# Side-chain replacements in a nanobody against a Thermofilum cyclophilin-like protein

Target sequence: MVSDFSMMKKFSATSNYRLKIKTPLGSLTVVLKGSWAPRNVRLILEKTPFTARGFKSTPDIYQMIVGFDLPRETIYRNAKQGDFLALPTLKAYGIVLNDVHLRYPAVLMGRIESPIQEVKRIIAHGAKVMFEVEPNA

Starting nanobody sequence: QVQLVESGGGLVQAGGSLRLSCAASGSISSFKIMGWYRQAPGKQRELVATIERNGDTMYADSVKGRFTISRDNAKNTVYLQMNSLKPEDTAVYYCRHRNTVRLILSDYWGQGTQVTVSS

Predicted complex (target, then binder):
């Protein structure tokens, strides 16, 4: 018998989902927008759960490096605080900490739902982080 | 359908050690990620440690250096070795398996095992 919390559910890449990113210091939430980035949202749904290594290589974007290729789709460059990005050139996902115009193509996948100050508190340079998509209700 | 059963909890003095086991009702060699979570009275369930299929691990800062997660595919079991236990580690510990195949999410939890650390 499965526990009270156990479940099975099918994902759809064009729907919206809540992504949890768990760090050693806490958890943050991103709302993924499937209609904004269907190829990248499909990939993240297929890959989760997985870990990434986060880096504060610039003050503007927390980059979370993965071991797989990310698809290119609609290009986005005028990043705003709170944006959640795919960064195919870097094989990474990114959380935008400060508004910035990117010199490389990115894909807007969604936005943080967690307050930016909480996000800044729990991310760390070199930290392993775990990605996990919650099912819709 | 997977069942997860935790064991190895109990009462231990501060500074002591316990080893938790999580036995699965099938092969764990294909599991993407397994993890241990804990819930203290009046608090939300929190991540303690994860282990991926490739052996990569992640730990909460509060347990890093004291706890070790491991897996034994032959025994279909995931372990949590807990050393240098503190009263703050007192909680119910849950094993979790989560997987996505062809966009179908499977998310399984065990029933939990109590760990109590006395001063």
């Amino acid at each position: 018998m499965v526990s009270d919390f156990s479940m099975m559910k099918k994902f759809s890449a064009t729907s919206n989902y809540r992504l949890k990113i768990k760090t050693p210091l806490g958890s943050l939430t991103v709302v993924l927008k499937g209609s904004w980035a269907p190829r990248n949202v499909r990939l993240i749904l297929e890959k989760t759960p997985f870990t990434a290594r986060g880096f504060k290589s610039t003050p503007d974007i927390y980059q979370m490096i993965v071991g797989f290729d990310l698809p290119r789709e609609t290009i986005y460059r005028n990043a705003k605080q709170g944006d959640f990005l795919a960064l195919p050139t870097l094989k990474a996902y990114g959380i935008v900490l400060n508004d910035v115009h990117l010199r490389y193509p990115a894909v807007l996948m969604g936005r943080i739902e967690s307050p930016i100050q909480e996000v800044k508190r729990i991310i760390a340079h070199g930290a392993k982080v775990m990605f996990e998509v919650e099912p819709n209700a | 359908q997977v069942q997860l059963v935790e064991s190895g909890g109990g009462l231990v003095q501060a500074g002591g050690s316990l080893r938790l086991s999580c036995a699965a009702s099938g092969s764990i060699s294909s599991f993407k990620i397994m993890g241990w979570y804990r819930q203290a009275p009046g608090k939300q369930r929190e991540l303690v440690a994860t282990i991926e299929r490739n052996g990569d691990t992640m730990y909460a800062d509060s347990v890093k250096g004291r706890f070790t997660i491991s897996r034994d595919n032959a025994k279909n079991t995931v372990y949590l070795q807990m050393n240098s236990l503190k009263p703050e580690d007192t909680a119910v510990y849950y094993c979790r398996h989560r997987n996505t195949v062809r966009l179908i999410l499977s998310d399984y939890w065990g029933q939990g095992t109590q760990v109590t650390v006395s001063s």

The target was a cyclophilin TM1367-like domain-containing protein from Thermofilum sp. The site included its Met7–Lys10 strand, the helix bearing Arg42–Lys47, and strands and loops around Lys22, Pro49 and Lys128–Pro135. All structures and binding outcomes were predictions, with no experimental data behind them. Numbering was sequential along each chain. Every replacement was in the nanobody, and each candidate was compared with the parent sequence, the best design up to that point.

## Isoleucine in place of Asn99

Asn99, in CDR3, only grazed target Pro49. With isoleucine there, the candidate was less likely to bind, by the model. No reliable complex emerged, and the sparse original contact did not explain why.

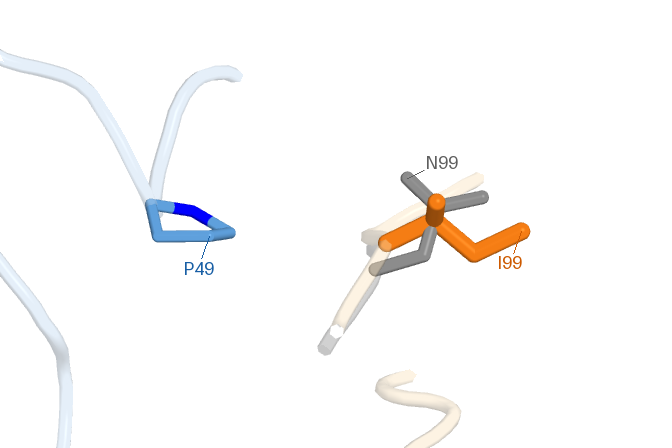
Isoleucine (orange) in place of Asn99 (gray), with target Pro49 (blue). Only one of the repeated predictions is pictured each time, with dashes for its possible hydrogen bonds; the description keeps to bonds found in a majority of the models.

## Phenylalanine in place of Met58

Met58, in CDR2, lay against target Thr23, Pro24 and Lys128–Met130. Phenylalanine left the modelled likelihood of binding about the same. The ring reached target Lys22 but gave up Pro24 and Met130, suggesting an even trade in packing.

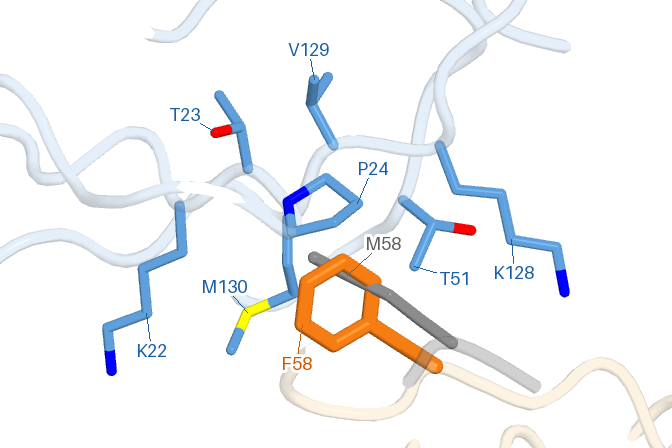
Phenylalanine in place of Met58, with target Lys22–Pro24 and Lys128–Met130.

## Leucine in place of Thr50

Thr50, in CDR2, scarcely reached target Met130. The leucine candidate was more likely to bind, by the model, and became the parent sequence. Leu50 packed against Met130, probably because a longer, nonpolar side chain better suited the methionine. Nanobody Glu52 and Asp56 also gained salt bridges to target Lys128, although Thr57 lost its hydrogen bond there.

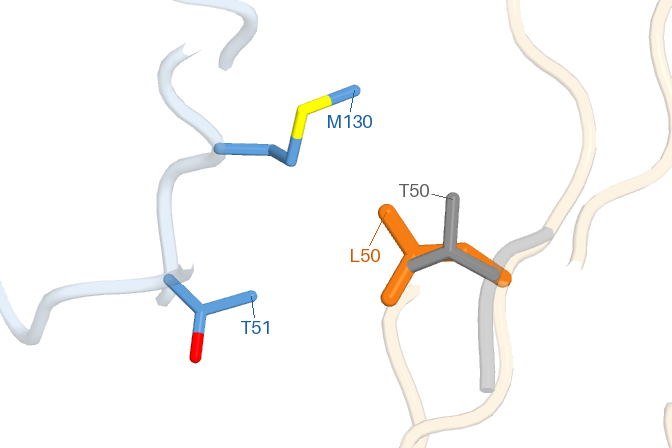
Leucine in place of Thr50, with target Thr51 and Met130.

## Tyrosine in place of Leu105

Leu105, in CDR3, paired its backbone with target Lys9 and rested against Phe11 and Pro135. Tyrosine made binding far less likely, by the model. No dependable complex was predicted; the long, polar-tipped ring may have fitted this nonpolar patch poorly.

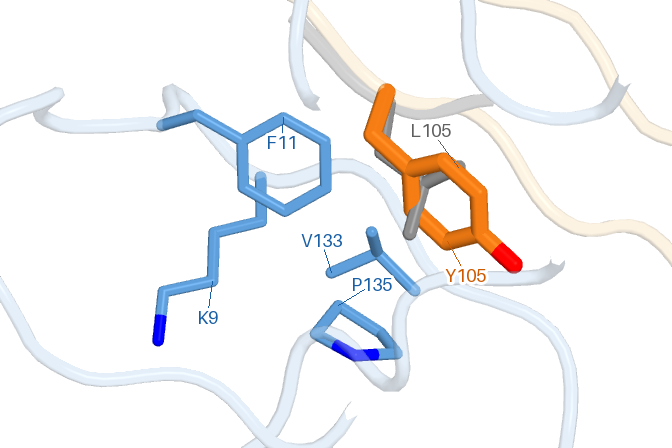
Tyrosine in place of Leu105, with target Lys9, Phe11, Val133 and Pro135.

## Serine, glycine and phenylalanine in place of Asp56, Arg98 and Leu105

Asp56 and Arg98 formed salt bridges with target Lys128 and Glu132, respectively, while Leu105 touched target Phe11 and Pro135. The model rated this combination far less likely to bind and could not place it reliably. An aromatic ring at 105 was again suspect, but its effect was not isolated.

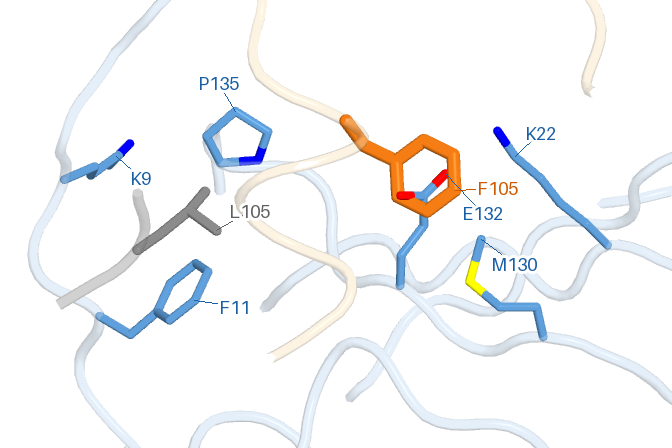
Phenylalanine in place of Leu105, overlaid on the parent pose, with target Lys9, Phe11 and Pro135.

## Glutamine in place of Arg98

Besides its salt bridge, Arg98 in CDR3 touched target Pro49 and hydrogen-bonded to the Val133 backbone. With glutamine, the candidate was far more likely to bind, by the model, and was carried forward. Gln98 kept the Pro49 contact and hydrogen-bonded to Glu132, while nanobody Lys32 and Ile33 gained packing on target Pro49 and Met130. Since nanobody Arg96 already paired with Glu132, a smaller, neutral neighbour may have relieved crowding of positive charge.

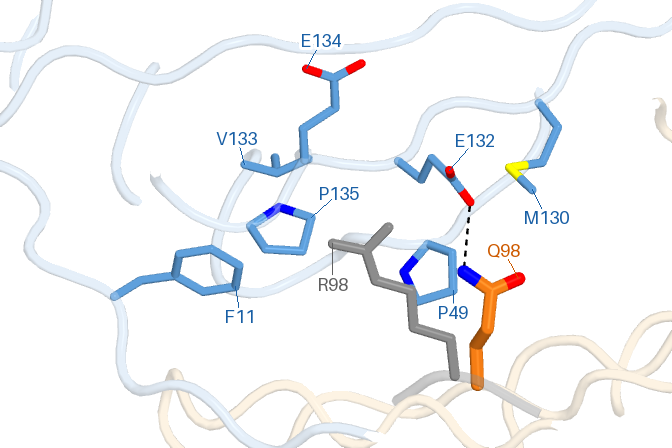
Glutamine in place of Arg98, with target Pro49, Glu132 and Val133.

## Glycine, arginine and proline in place of Asp56, Ser106 and Asp107

Asp56 paired with target Lys128, Ser106 brushed target Met7 and Met8, and Asp107 shared a backbone hydrogen bond with Met7. Binding became far less likely, by the model, with no credible complex. Proline lacks a backbone NH and could have disrupted the strand pairing, though the other replacements may have contributed.

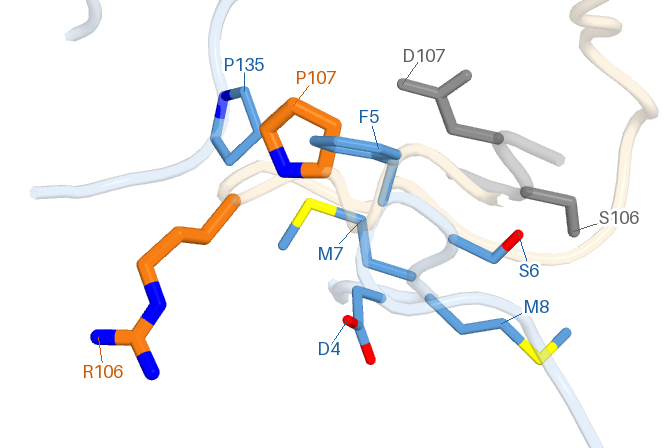
Arginine and proline in place of Ser106 and Asp107, overlaid on the parent pose, with target Asp4–Met8 and Pro135.

## Valine in place of Asp107

Asp107 held target Met7 through its backbone. The valine candidate was about as likely to bind as the parent sequence, by the model, and was not retained. Val107 preserved that bond and added packing on target Pro135, perhaps offset by changes elsewhere, including loss of the salt bridge from nanobody Asp56.

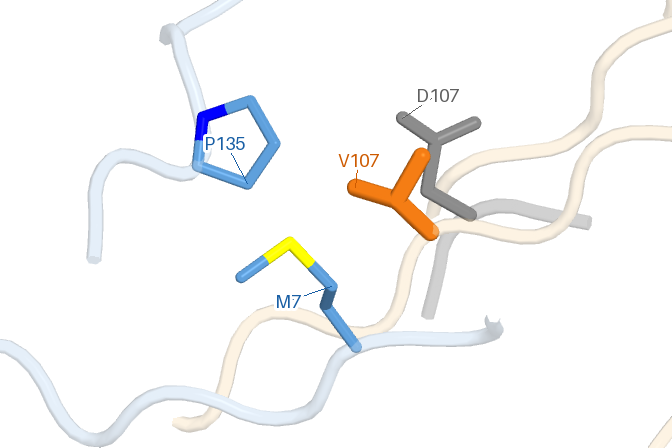
Valine in place of Asp107, with target Met7 and Pro135.

## Valine, isoleucine and valine in place of Met34, Leu105 and Asp107

Met34, in CDR1, had no lasting target contact; Leu105 engaged target Lys9 and Phe11, and Asp107 bonded to target Met7. Together the replacements made binding more likely, by the model, and all entered the parent sequence. Both backbone pairings persisted, Ile105 added target Val133, and Val107 added target Pro135, while Val34 made no steady contact. Beta-branched residues may have favored the strand conformation. Val107 alone had made little difference, however, and no single replacement could be credited.

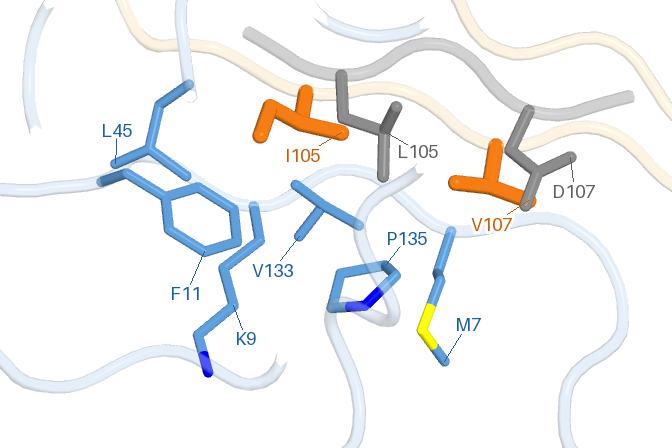
Isoleucine and valine in place of Leu105 and Asp107, with target Met7, Lys9, Phe11, Val133 and Pro135.

## Aspartate in place of Glu52

Glu52, in CDR2, hydrogen-bonded to target Thr51 and formed a salt bridge with Lys128. By the model, aspartate left the candidate far less likely to bind. Asp52 hardly met Thr51 and lost both bonds, suggesting that the same charge on a shorter side chain could not span the gap.

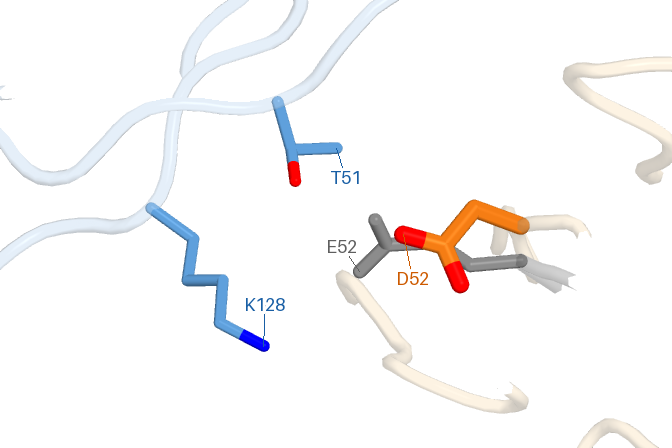
Aspartate in place of Glu52, with target Thr51 and Lys128.

## Phenylalanine, arginine and leucine in place of Met58, Thr100 and Ile105

Met58 contacted target Lys22–Pro24, Lys128 and Val129. Thr100 touched target Glu46 and bonded to the Thr48 backbone, and Ile105 lay against target Phe11 and Val133. This candidate was far less likely to bind, by the model, and had no settled orientation. Phe58 and Leu105 had been tolerated in earlier backgrounds, which pointed tentatively to the bulky Arg100.

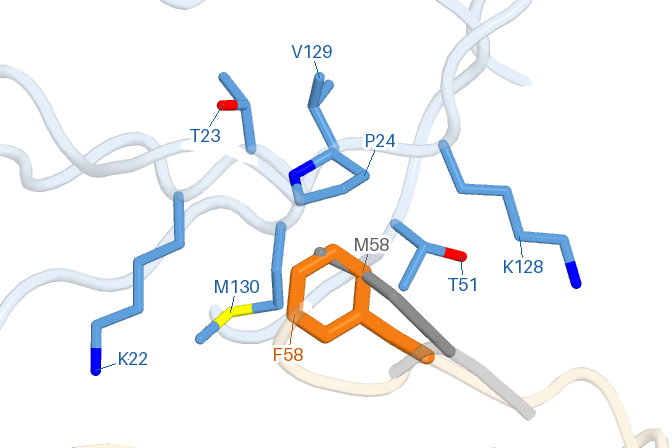
Phenylalanine in place of Met58, with target Lys22–Pro24, Lys128 and Val129.

## Glutamate in place of Met58

Met58 packed among target Lys22–Pro24, Lys128 and Val129. Glutamate made predicted binding far less likely, and no reliable complex resulted. Despite the flanking lysines, this patch apparently needed nonpolar packing, consistent with its earlier tolerance of phenylalanine.

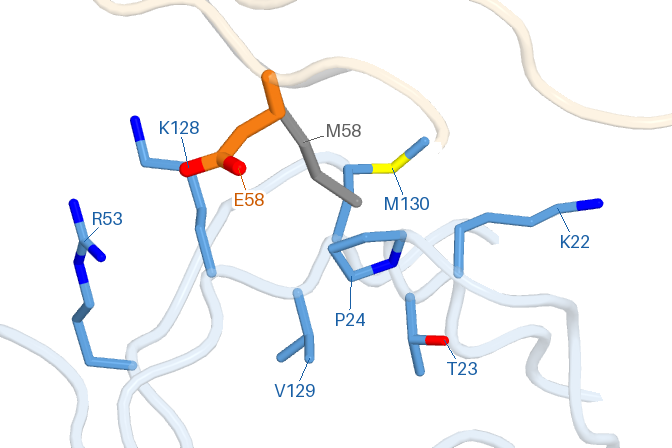
Glutamate in place of Met58, overlaid on the parent pose, with target Lys22–Pro24 and Lys128–Met130.

## Tyrosine in place of Glu52

Glu52 linked target Thr51 and Lys128. The model found the tyrosine candidate far less likely to bind and gave it no convincing placement. A neutral ring could not form the salt bridge; taken with the aspartate result, this suggested that both charge and reach mattered.

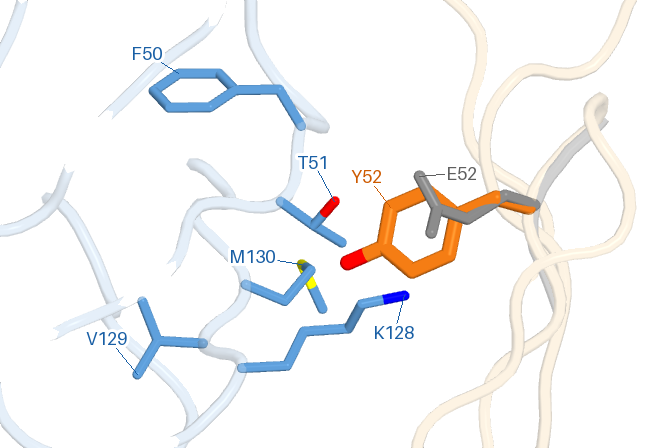
Tyrosine in place of Glu52, overlaid on the parent pose, with target Thr51 and Lys128.

## Leucine, glycine and aspartate in place of Ile33, Tyr59 and Ile104

Ile33, in CDR1, covered target Pro49, Phe50 and Met130. Tyr59 skimmed target Pro24, and Ile104 rested on target Met8 and Lys10. The combination was far less likely to bind, by the model, and yielded no trustworthy complex. Altered packing at 33 or 104, or a looser CDR2, were possible causes that could not be separated.

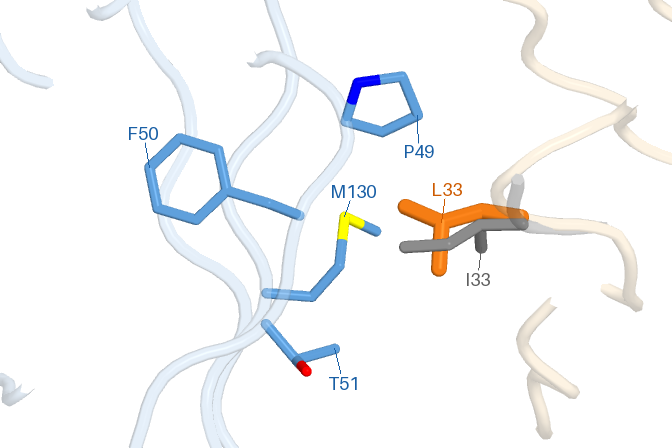
Leucine in place of Ile33, overlaid on the parent pose, with target Pro49, Phe50 and Met130.

## Asparagine in place of Leu103

Leu103, in CDR3, paired its backbone with target Phe11 and touched Phe11, Arg42 and Glu46. With asparagine, the predicted likelihood of binding was essentially unchanged, and the parent sequence stood. Asn103 kept the Phe11 contacts and exchanged the helix for target Lys10, implying that the backbone mattered more here than the side chain.

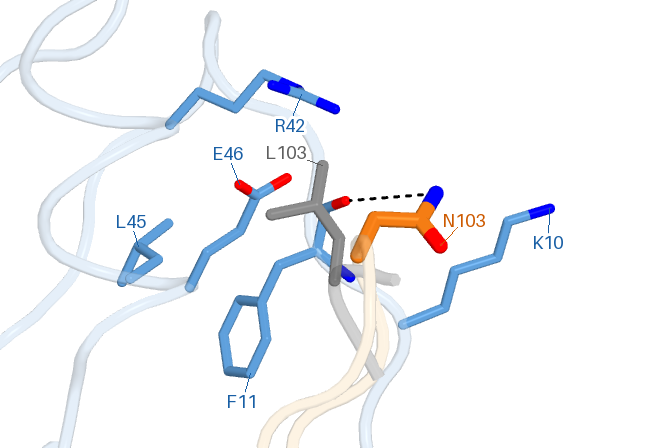
Asparagine in place of Leu103, with target Lys10, Phe11, Arg42 and Glu46.

## Glycine, leucine and tryptophan in place of Arg96, Ile104 and Ser106

Arg96 formed a salt bridge with target Glu132 and bonded to the Val133 backbone. Ile104 touched target Met8 and Lys10, and Ser106 also met Met8. Binding was far less likely, by the model. Gly96 made no steady contact, Leu104 kept only Met8, and Trp106 lay against target Ser6. Backbone bonds to target Lys9 and Phe11 also disappeared, suggesting that the combination loosened the CDR3 strand.

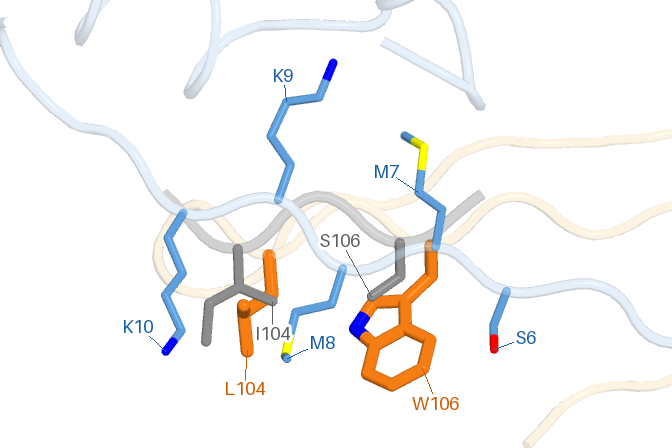
Leucine and tryptophan in place of Ile104 and Ser106, with target Ser6–Lys10.

## The resulting design and the target's preferences

Best sequence overall: QVQLVESGGGLVQAGGSLRLSCAASGSISSFKIVGWYRQAPGKQRELVALIERNGDTMYADSVKGRFTISRDNAKNTVYLQMNSLKPEDTAVYYCRHQNTVRLIISVYWGQGTQVTVSS

This design carried Val34, Leu50, Gln98, Ile105 and Val107 and was far more likely to bind than the starting nanobody, by the model.

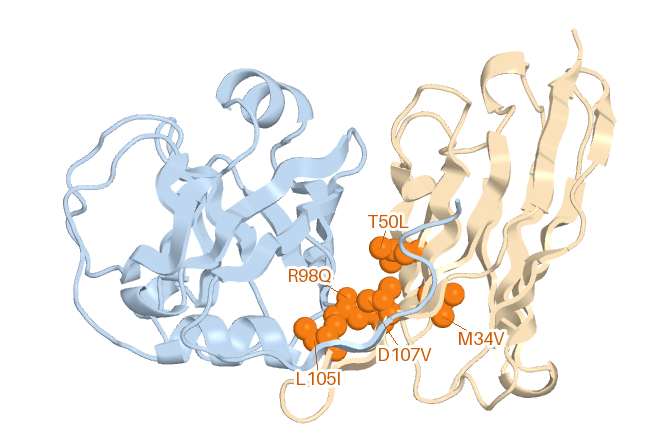
The final complex, with the target pale blue, the nanobody pale orange and side chains differing from the start as orange spheres.

The predictions favored a CDR3 whose backbone at 103, 105 and 107 paired with target Phe11, Lys9 and Met7, with an aliphatic side chain at 105 and more freedom at 103 and 107. They also favored nonpolar nanobody residues at 33, 50 and 58, covering the target surface around Pro49, Met130 and Pro24. The preferred polar contacts came from a full-length glutamate at 52 for target Thr51 and Lys128, and arginine at 96 for target Glu132, beside neutral glutamine at 98.

The predictions argued against isoleucine at 99, tyrosine at 105, glutamate at 58, and aspartate or tyrosine at 52. Glycine at 96, arginine at 100, phenylalanine at 105 and proline at 107 also warranted caution, although each was tested only in combination.